Interviewer: What is the target, and where does the binder sit?

Designer: It is sucrose-phosphate phosphatase from Nostocales, possibly just one domain of it. The binder, an 89-residue minibinder, lies against a helix and its neighbouring loops. All structures and outcomes here come from computation, and none from measurement.

Interviewer: The target sequence is: MKLLLVIELDNTLVGNNRAIAALNQRLEAIRNQIYLVYVTGRSYASSRRVIAQEQLLKPDYLIASVGTEIYQQGVLLEKDWANQISKDWDWDAVWTIASYFPALIPQPDSEQTPYKLSFWLDMDAPLEVIHDLQDLLTFTGLQSEVIFSNGRDVDIIPKNSNKGEAAAYLQELLQAQLDATVICGGSGNDISLFQQPSAGIIVGNAQTELLWWYYKTHYPWHFLAHYPGAAGILEGLIYFNILPFPNSWKAMGYAPP

The starting binder is: SREEKREELLEGLEAADKSNIAVIDAIFDVLSSIGRLPDSEKRDELMDQLIDYRLKFTNAYADGDEEEIEKLKPEIKEVLQEAIDFIFA

Here is the predicted structure of the unmutated complex.
């Protein structure tokens, strides 16, 4: 049984070449014992560029566009996932609702996909706009989720298609056990990953939204690293006794209530 | 007890002078306590300040920036004391 290792890119893995190289060396030593999955808000194309530029290990799967797209071994979009999340999704209706909020400024067309609408929240707008947007989407019966991250990014995606749901889909597809899964994150749009019942590593430089969530929920199977970035990931893997890899690894025996 | 918890947090605040890891641990312990309190504007302000200081200190510590570390410590201790006072007010 392989360990499922799900690692977020921005504000988590990328940013320090020496730390990345050290992590790569340790992961490569156990490469045959893990499924390596990257998860990101980035598009597929942007993800491929950053994997090459930052010299990241080649993943077995890539979850892109805030969970809405899953790629296997670099080229294959997981079609069963796409079919699942497109059910009851109405891009045009969601766009119409979002247009009632002048504080939502559309991101460039390159950030818009069939399953994701992306905006910036106007710097002068109160955060209640995010709550009002979600409430209106819910009131109108639209099957959607609003994700606020990085202090300004607003993504609207199909319900049940976030990063955590996509990771759970892969966990089932790969027949990985919950106690043989570790997630790593650092961004506000990673909260859904940490809501999954699996061991979690929060890097030391995690964004404010995620730290707020962490300190309010305090799940015992989550580890908040002292070090930022890839060094924090390495710290967490050692904390969970994944490095060096045992014959069979289990999370610390905690399960969510 | 409530008094024992307050003493634990104050011990952590005092230990923060002794090592850089002790500073991070003190912030963690106070944040863990204040995060469990009911929502309020003051609670949220203190959490924002402590989370921001944690990020700044973690980066300075990771970079070995001793000048920034020493600049941040007294500021962090002031906010930790204020947060402890708030928790047990």

What happens with the binder replacement I51N?

Designer: Predicted affinity decreases sharply. Ile51, on the binder's third helix, nestles against the target's Thr208, Leu211 and Trp212. With asparagine the binder cannot be placed reliably, probably because a polar amide is a poor match for that largely nonpolar patch. The starting binder remains the parent, the best design so far.

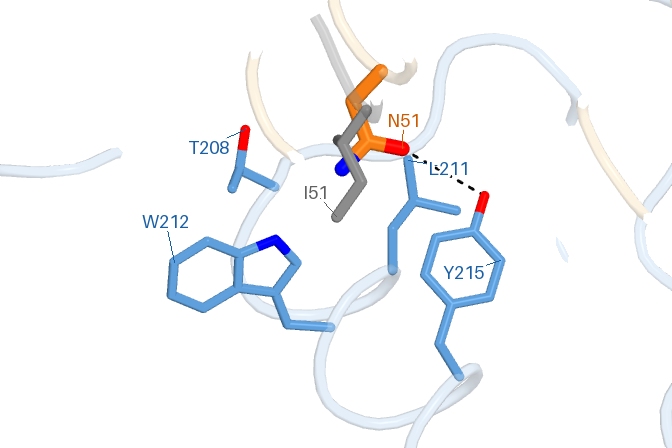
I51N beside target Thr208, Leu211, Trp212 and Tyr215, with the old side chain gray, the new one orange and target residues blue. Throughout, dashed lines are the polar contacts of just the one model drawn; the text goes by what most predictions agree on, which may be fewer bonds.

Interviewer: How does I21L+D44N fare?

Designer: The modelled interaction gets weaker. Leu21, on the binder's second helix, keeps isoleucine's contact with target His226, and Asn44, on the third, keeps aspartate's contact with target Trp212. Elsewhere, binder Asp39 loses its salt bridge to target Lys216. That loss may explain the decline, but I cannot assign it to either replacement.

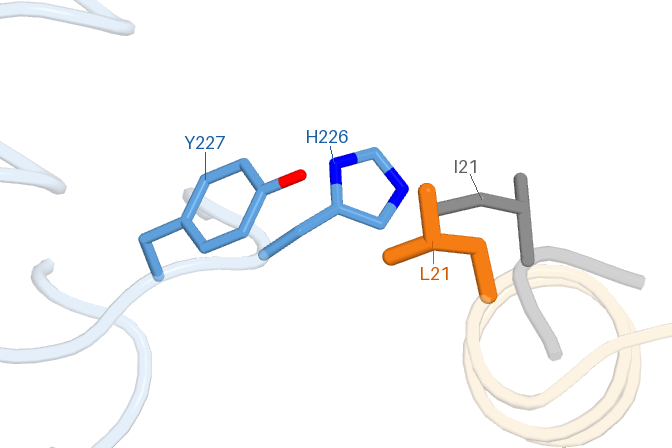
I21L with target His226 and Tyr227.

Interviewer: And D44K+D48I?

Designer: There is a large decrease in predicted affinity. Both third-helix aspartates lie against target Trp212, and Asp48 also hydrogen-bonds to it. The new design has no dependable pose. Isoleucine cannot make that bond, and lysine reverses a charge near a target helix bearing Lys216, so either could contribute.

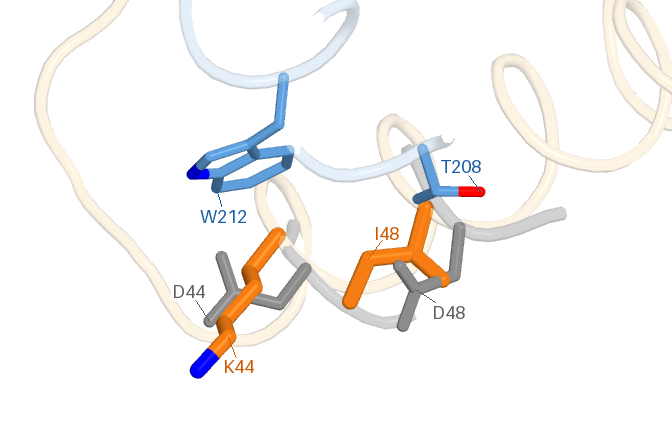
D44K+D48I with target Thr208 and Trp212.

Interviewer: What does L31I do?

Designer: It makes the modelled interaction much weaker. Leu31, on the binder's second helix, rests against target Tyr215, whereas the isoleucine design finds no convincing placement. The two side chains are the same size, but isoleucine branches closer to the backbone, which suggests that shape matters here.

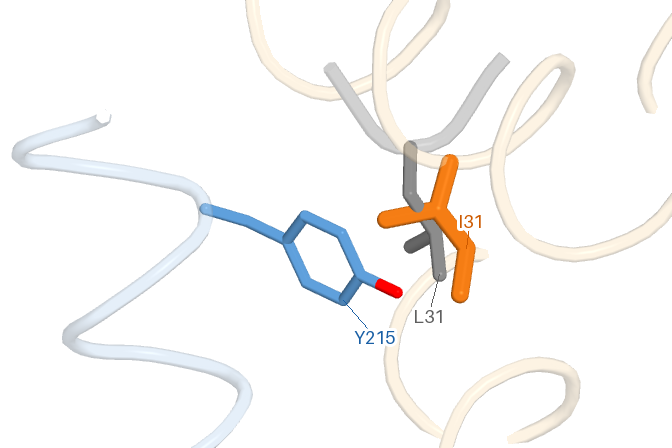
L31I with target Tyr215.

Interviewer: What about T58V?

Designer: Predicted affinity increases, and this design becomes the parent. Thr58, on the binder's third helix, touches target Gly204; valine keeps that contact and adds target Pro228. Exchanging a hydroxyl for a methyl preserves the shape while plausibly offering a better surface to proline's nonpolar ring.

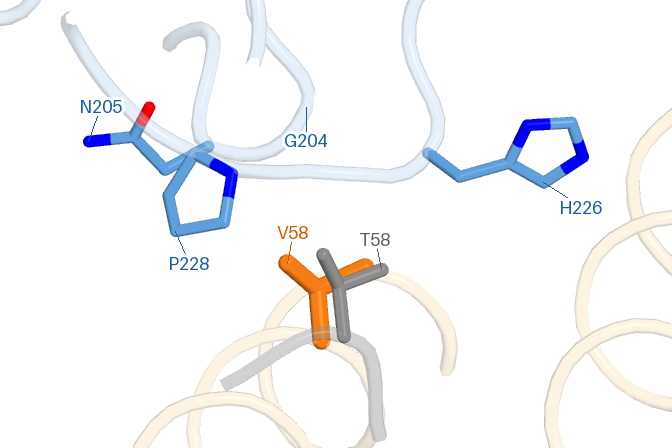
T58V with target Gly204, Asn205, His226 and Pro228.

Interviewer: How does I21L+D44I compare with that parent?

Designer: The modelled interaction gets far weaker. In this parent, binder Ile21 reaches target His226 and Pro257, but leucine retains only His226. Binder position 44 still meets target Trp212, and binder Ile51 gains contact with target Tyr215. These modest shifts hardly explain so large a drop. Both designs with Leu21 also remove Asp44's charge, so the effects cannot be separated.

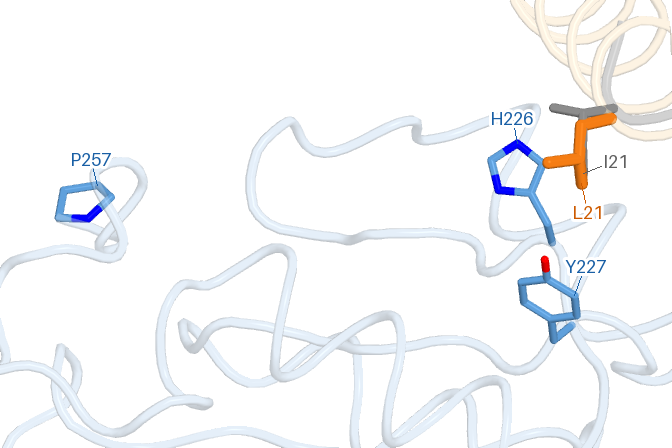
I21L with target His226, Tyr227 and Pro257.

Interviewer: What comes of D48L+V58M?

Designer: Predicted affinity decreases steeply. Binder Leu48 stays against target Trp212 but loses aspartate's hydrogen bond. Binder Met58 keeps target Gly204 and trades Pro228 for Tyr227, while binder Ala62 also loses Pro228. New contacts from binder Met47 to target Lys216 and from binder Ile51 to target Tyr215 do not compensate. The missing bond, methionine's bulk, or both may be responsible.

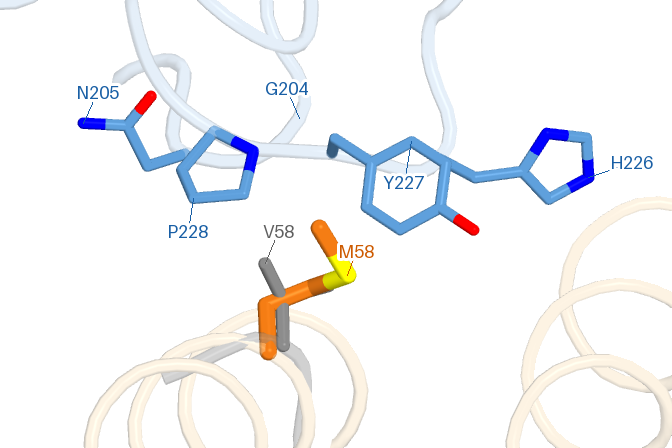
V58M with target Gly204, Asn205, His226, Tyr227 and Pro228.

Interviewer: And D25Y+L31M?

Designer: The result is a much weaker modelled interaction. On the parent's second helix, Asp25 hydrogen-bonds to target His226 and Leu31 meets target Tyr215. A bulky tyrosine could disrupt the former, and a flexible methionine could loosen the latter, but the pose is too uncertain to tell.

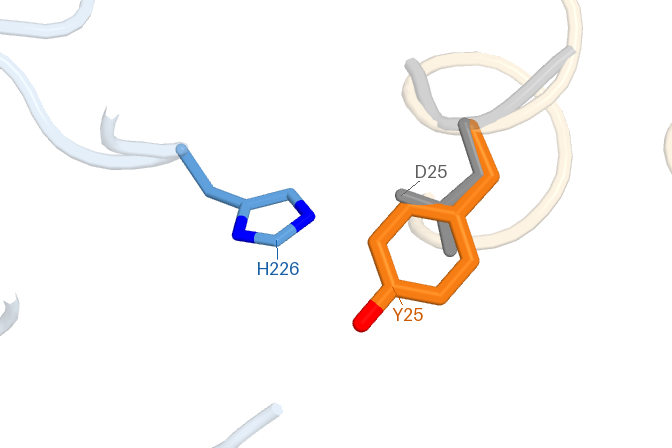
D25Y near target His226, with the variant laid onto the parent's pose.

Interviewer: How does R54P turn out?

Designer: Predicted affinity decreases greatly. Binder Arg54 hydrogen-bonds to the target backbone at Gly204 and Ala225 and leans on target Leu224. With proline, no trustworthy arrangement emerges. Proline cannot donate those bonds, and it probably distorts the third helix, which carries much of the interface.

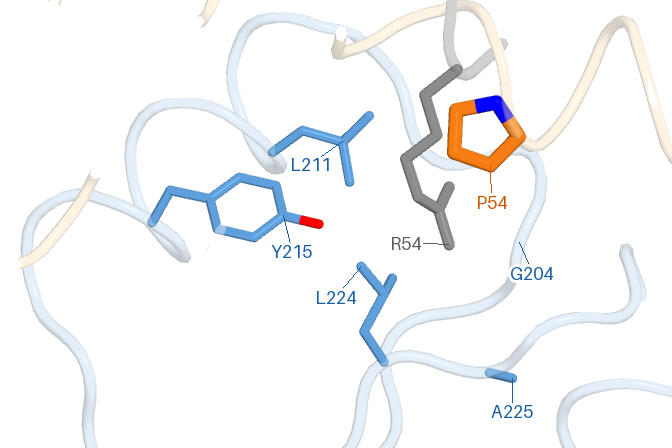
R54P with target Gly204, Leu211, Tyr215, Leu224 and Ala225.

Interviewer: What is the effect of G35D?

Designer: The modelled interaction becomes far weaker. Gly35, on the binder's second helix, only grazes target Tyr215 and Lys216, and the aspartate design cannot be positioned with confidence. A nearby lysine might seem to invite an acid, but my inference is that the surfaces approach too closely to fit one.

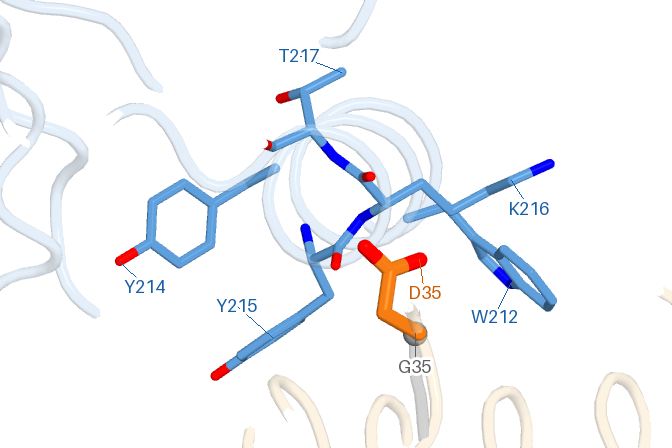
G35D laid onto the parent's pose, with target Trp212, Tyr214, Tyr215, Lys216 and Thr217.

Interviewer: What about S32A+I51N?

Designer: It brings a large decrease in predicted affinity, and the binder's placement becomes uncertain. Ser32, on the second helix, just brushes target Tyr215 and His218, while binder Ile51 sits against target Thr208, Leu211 and Trp212. Since I51N alone has a similar effect on the starting binder, it is the likely cause; alanine's contribution is unknown.

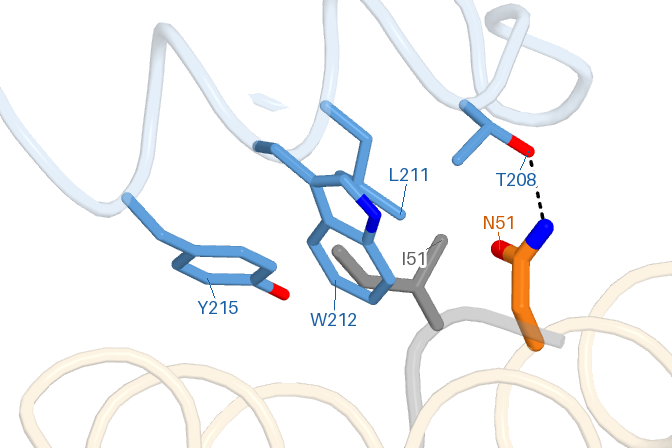
I51N with target Thr208, Leu211, Trp212 and Tyr215.

Interviewer: And L31I on the parent carrying Val58?

Designer: Again the modelled interaction gets much weaker. The contact between binder Leu31 and target Tyr215 gives way to an unresolved pose. Valine on the other helix apparently cannot offset the altered branching.

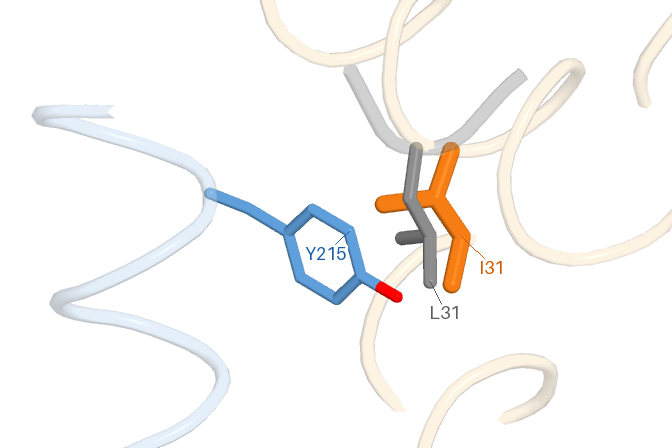
L31I beside target Tyr215.

Interviewer: What does I34L do?

Designer: The modelled interaction gets stronger, so Leu34 joins Val58 in the parent. Neither isoleucine nor leucine at this second-helix position touches the target consistently, so contacts do not explain the gain. Leucine generally favors helices more than isoleucine does and might steady the binder.

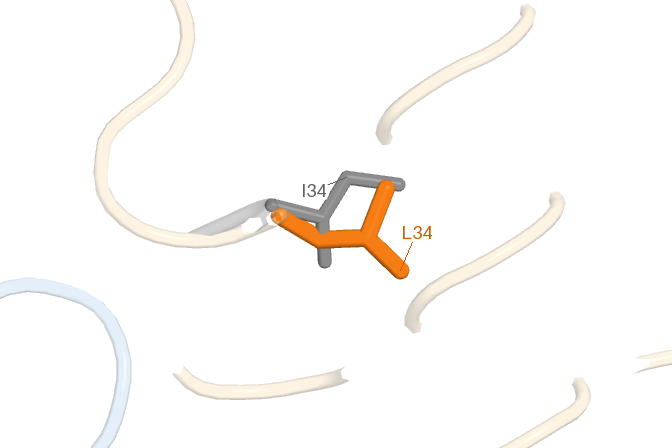
I34L, with no target residue close enough to be drawn.

Interviewer: How does D25N fare?

Designer: Predicted affinity decreases, and the parent keeps Asp25. Both side chains hydrogen-bond from the second helix to target His226, so the contact itself does not distinguish them. They are similar in shape, which suggests that aspartate's negative charge helps, perhaps by making it a better partner for histidine.

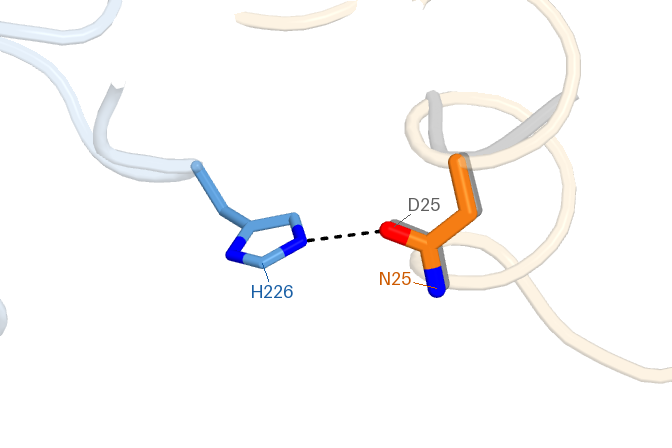
D25N with target His226.

Interviewer: What happens with F28A+R54H?

Designer: Predicted affinity increases, and both replacements are carried forward. Phe28, on the binder's second helix, contacts target Tyr214, Tyr215, His218 and Leu224, whereas alanine merely skims Tyr215. On the third helix, His54 keeps arginine's hydrogen bond to the target's Gly204 backbone but gives up Ala225 and Leu224. Lost contacts do not explain a gain. Smaller side chains might let the helices settle more comfortably, but neither replacement can take the credit alone.

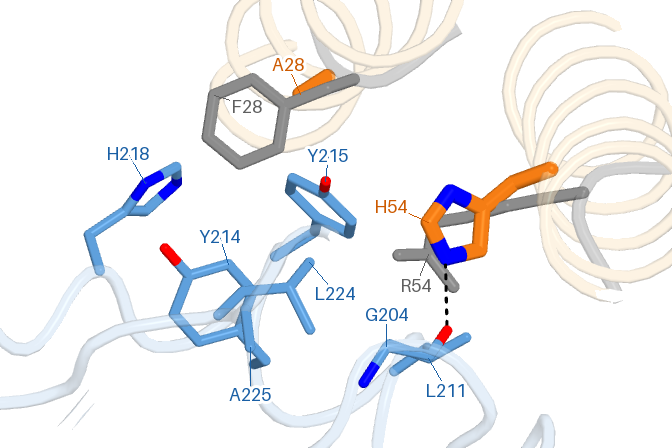
F28A+R54H with target Gly204, Leu211, Tyr214, Tyr215, His218, Leu224 and Ala225.

Interviewer: Which design is best overall?

Designer: The one carrying F28A+I34L+R54H+T58V. Its modelled interaction is far stronger than the starting binder's, and its interface is predicted with confidence, although real binding is unknown.

Its sequence is: SREEKREELLEGLEAADKSNIAVIDAIADVLSSLGRLPDSEKRDELMDQLIDYHLKFVNAYADGDEEEIEKLKPEIKEVLQEAIDFIFA

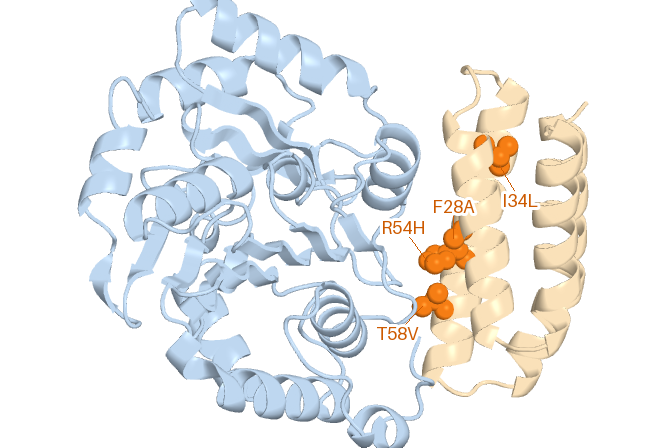
The whole final complex, with the target pale blue, the binder pale orange and side chains that differ from the start as orange spheres.

Interviewer: So what does this target want from a binder?

Designer: The predictions favor nonpolar side chains of particular shapes: Ile51 against target Thr208, Leu211 and Trp212, Leu31 against target Tyr215, and compact Val58 against target Pro228.

Around these, they favor keeping the polar partners. Binder Asp25 hydrogen-bonds to target His226, binder Asp48 to target Trp212, and a donor at binder position 54 to the target's Gly204 backbone, while binder Asp39 pairs with target Lys216. The evidence for Asp48, as for keeping binder Ile21 and Asp44, comes only from paired replacements, and that for Asp39 is indirect. Leucine is preferred at binder position 34, as is the smaller combination of Ala28 and His54, so more contact is not always better.

On the binder, the predictions argue against asparagine at 51 or 25, isoleucine at 31, proline at 54, and aspartate in place of Gly35, where the target seems to leave little room.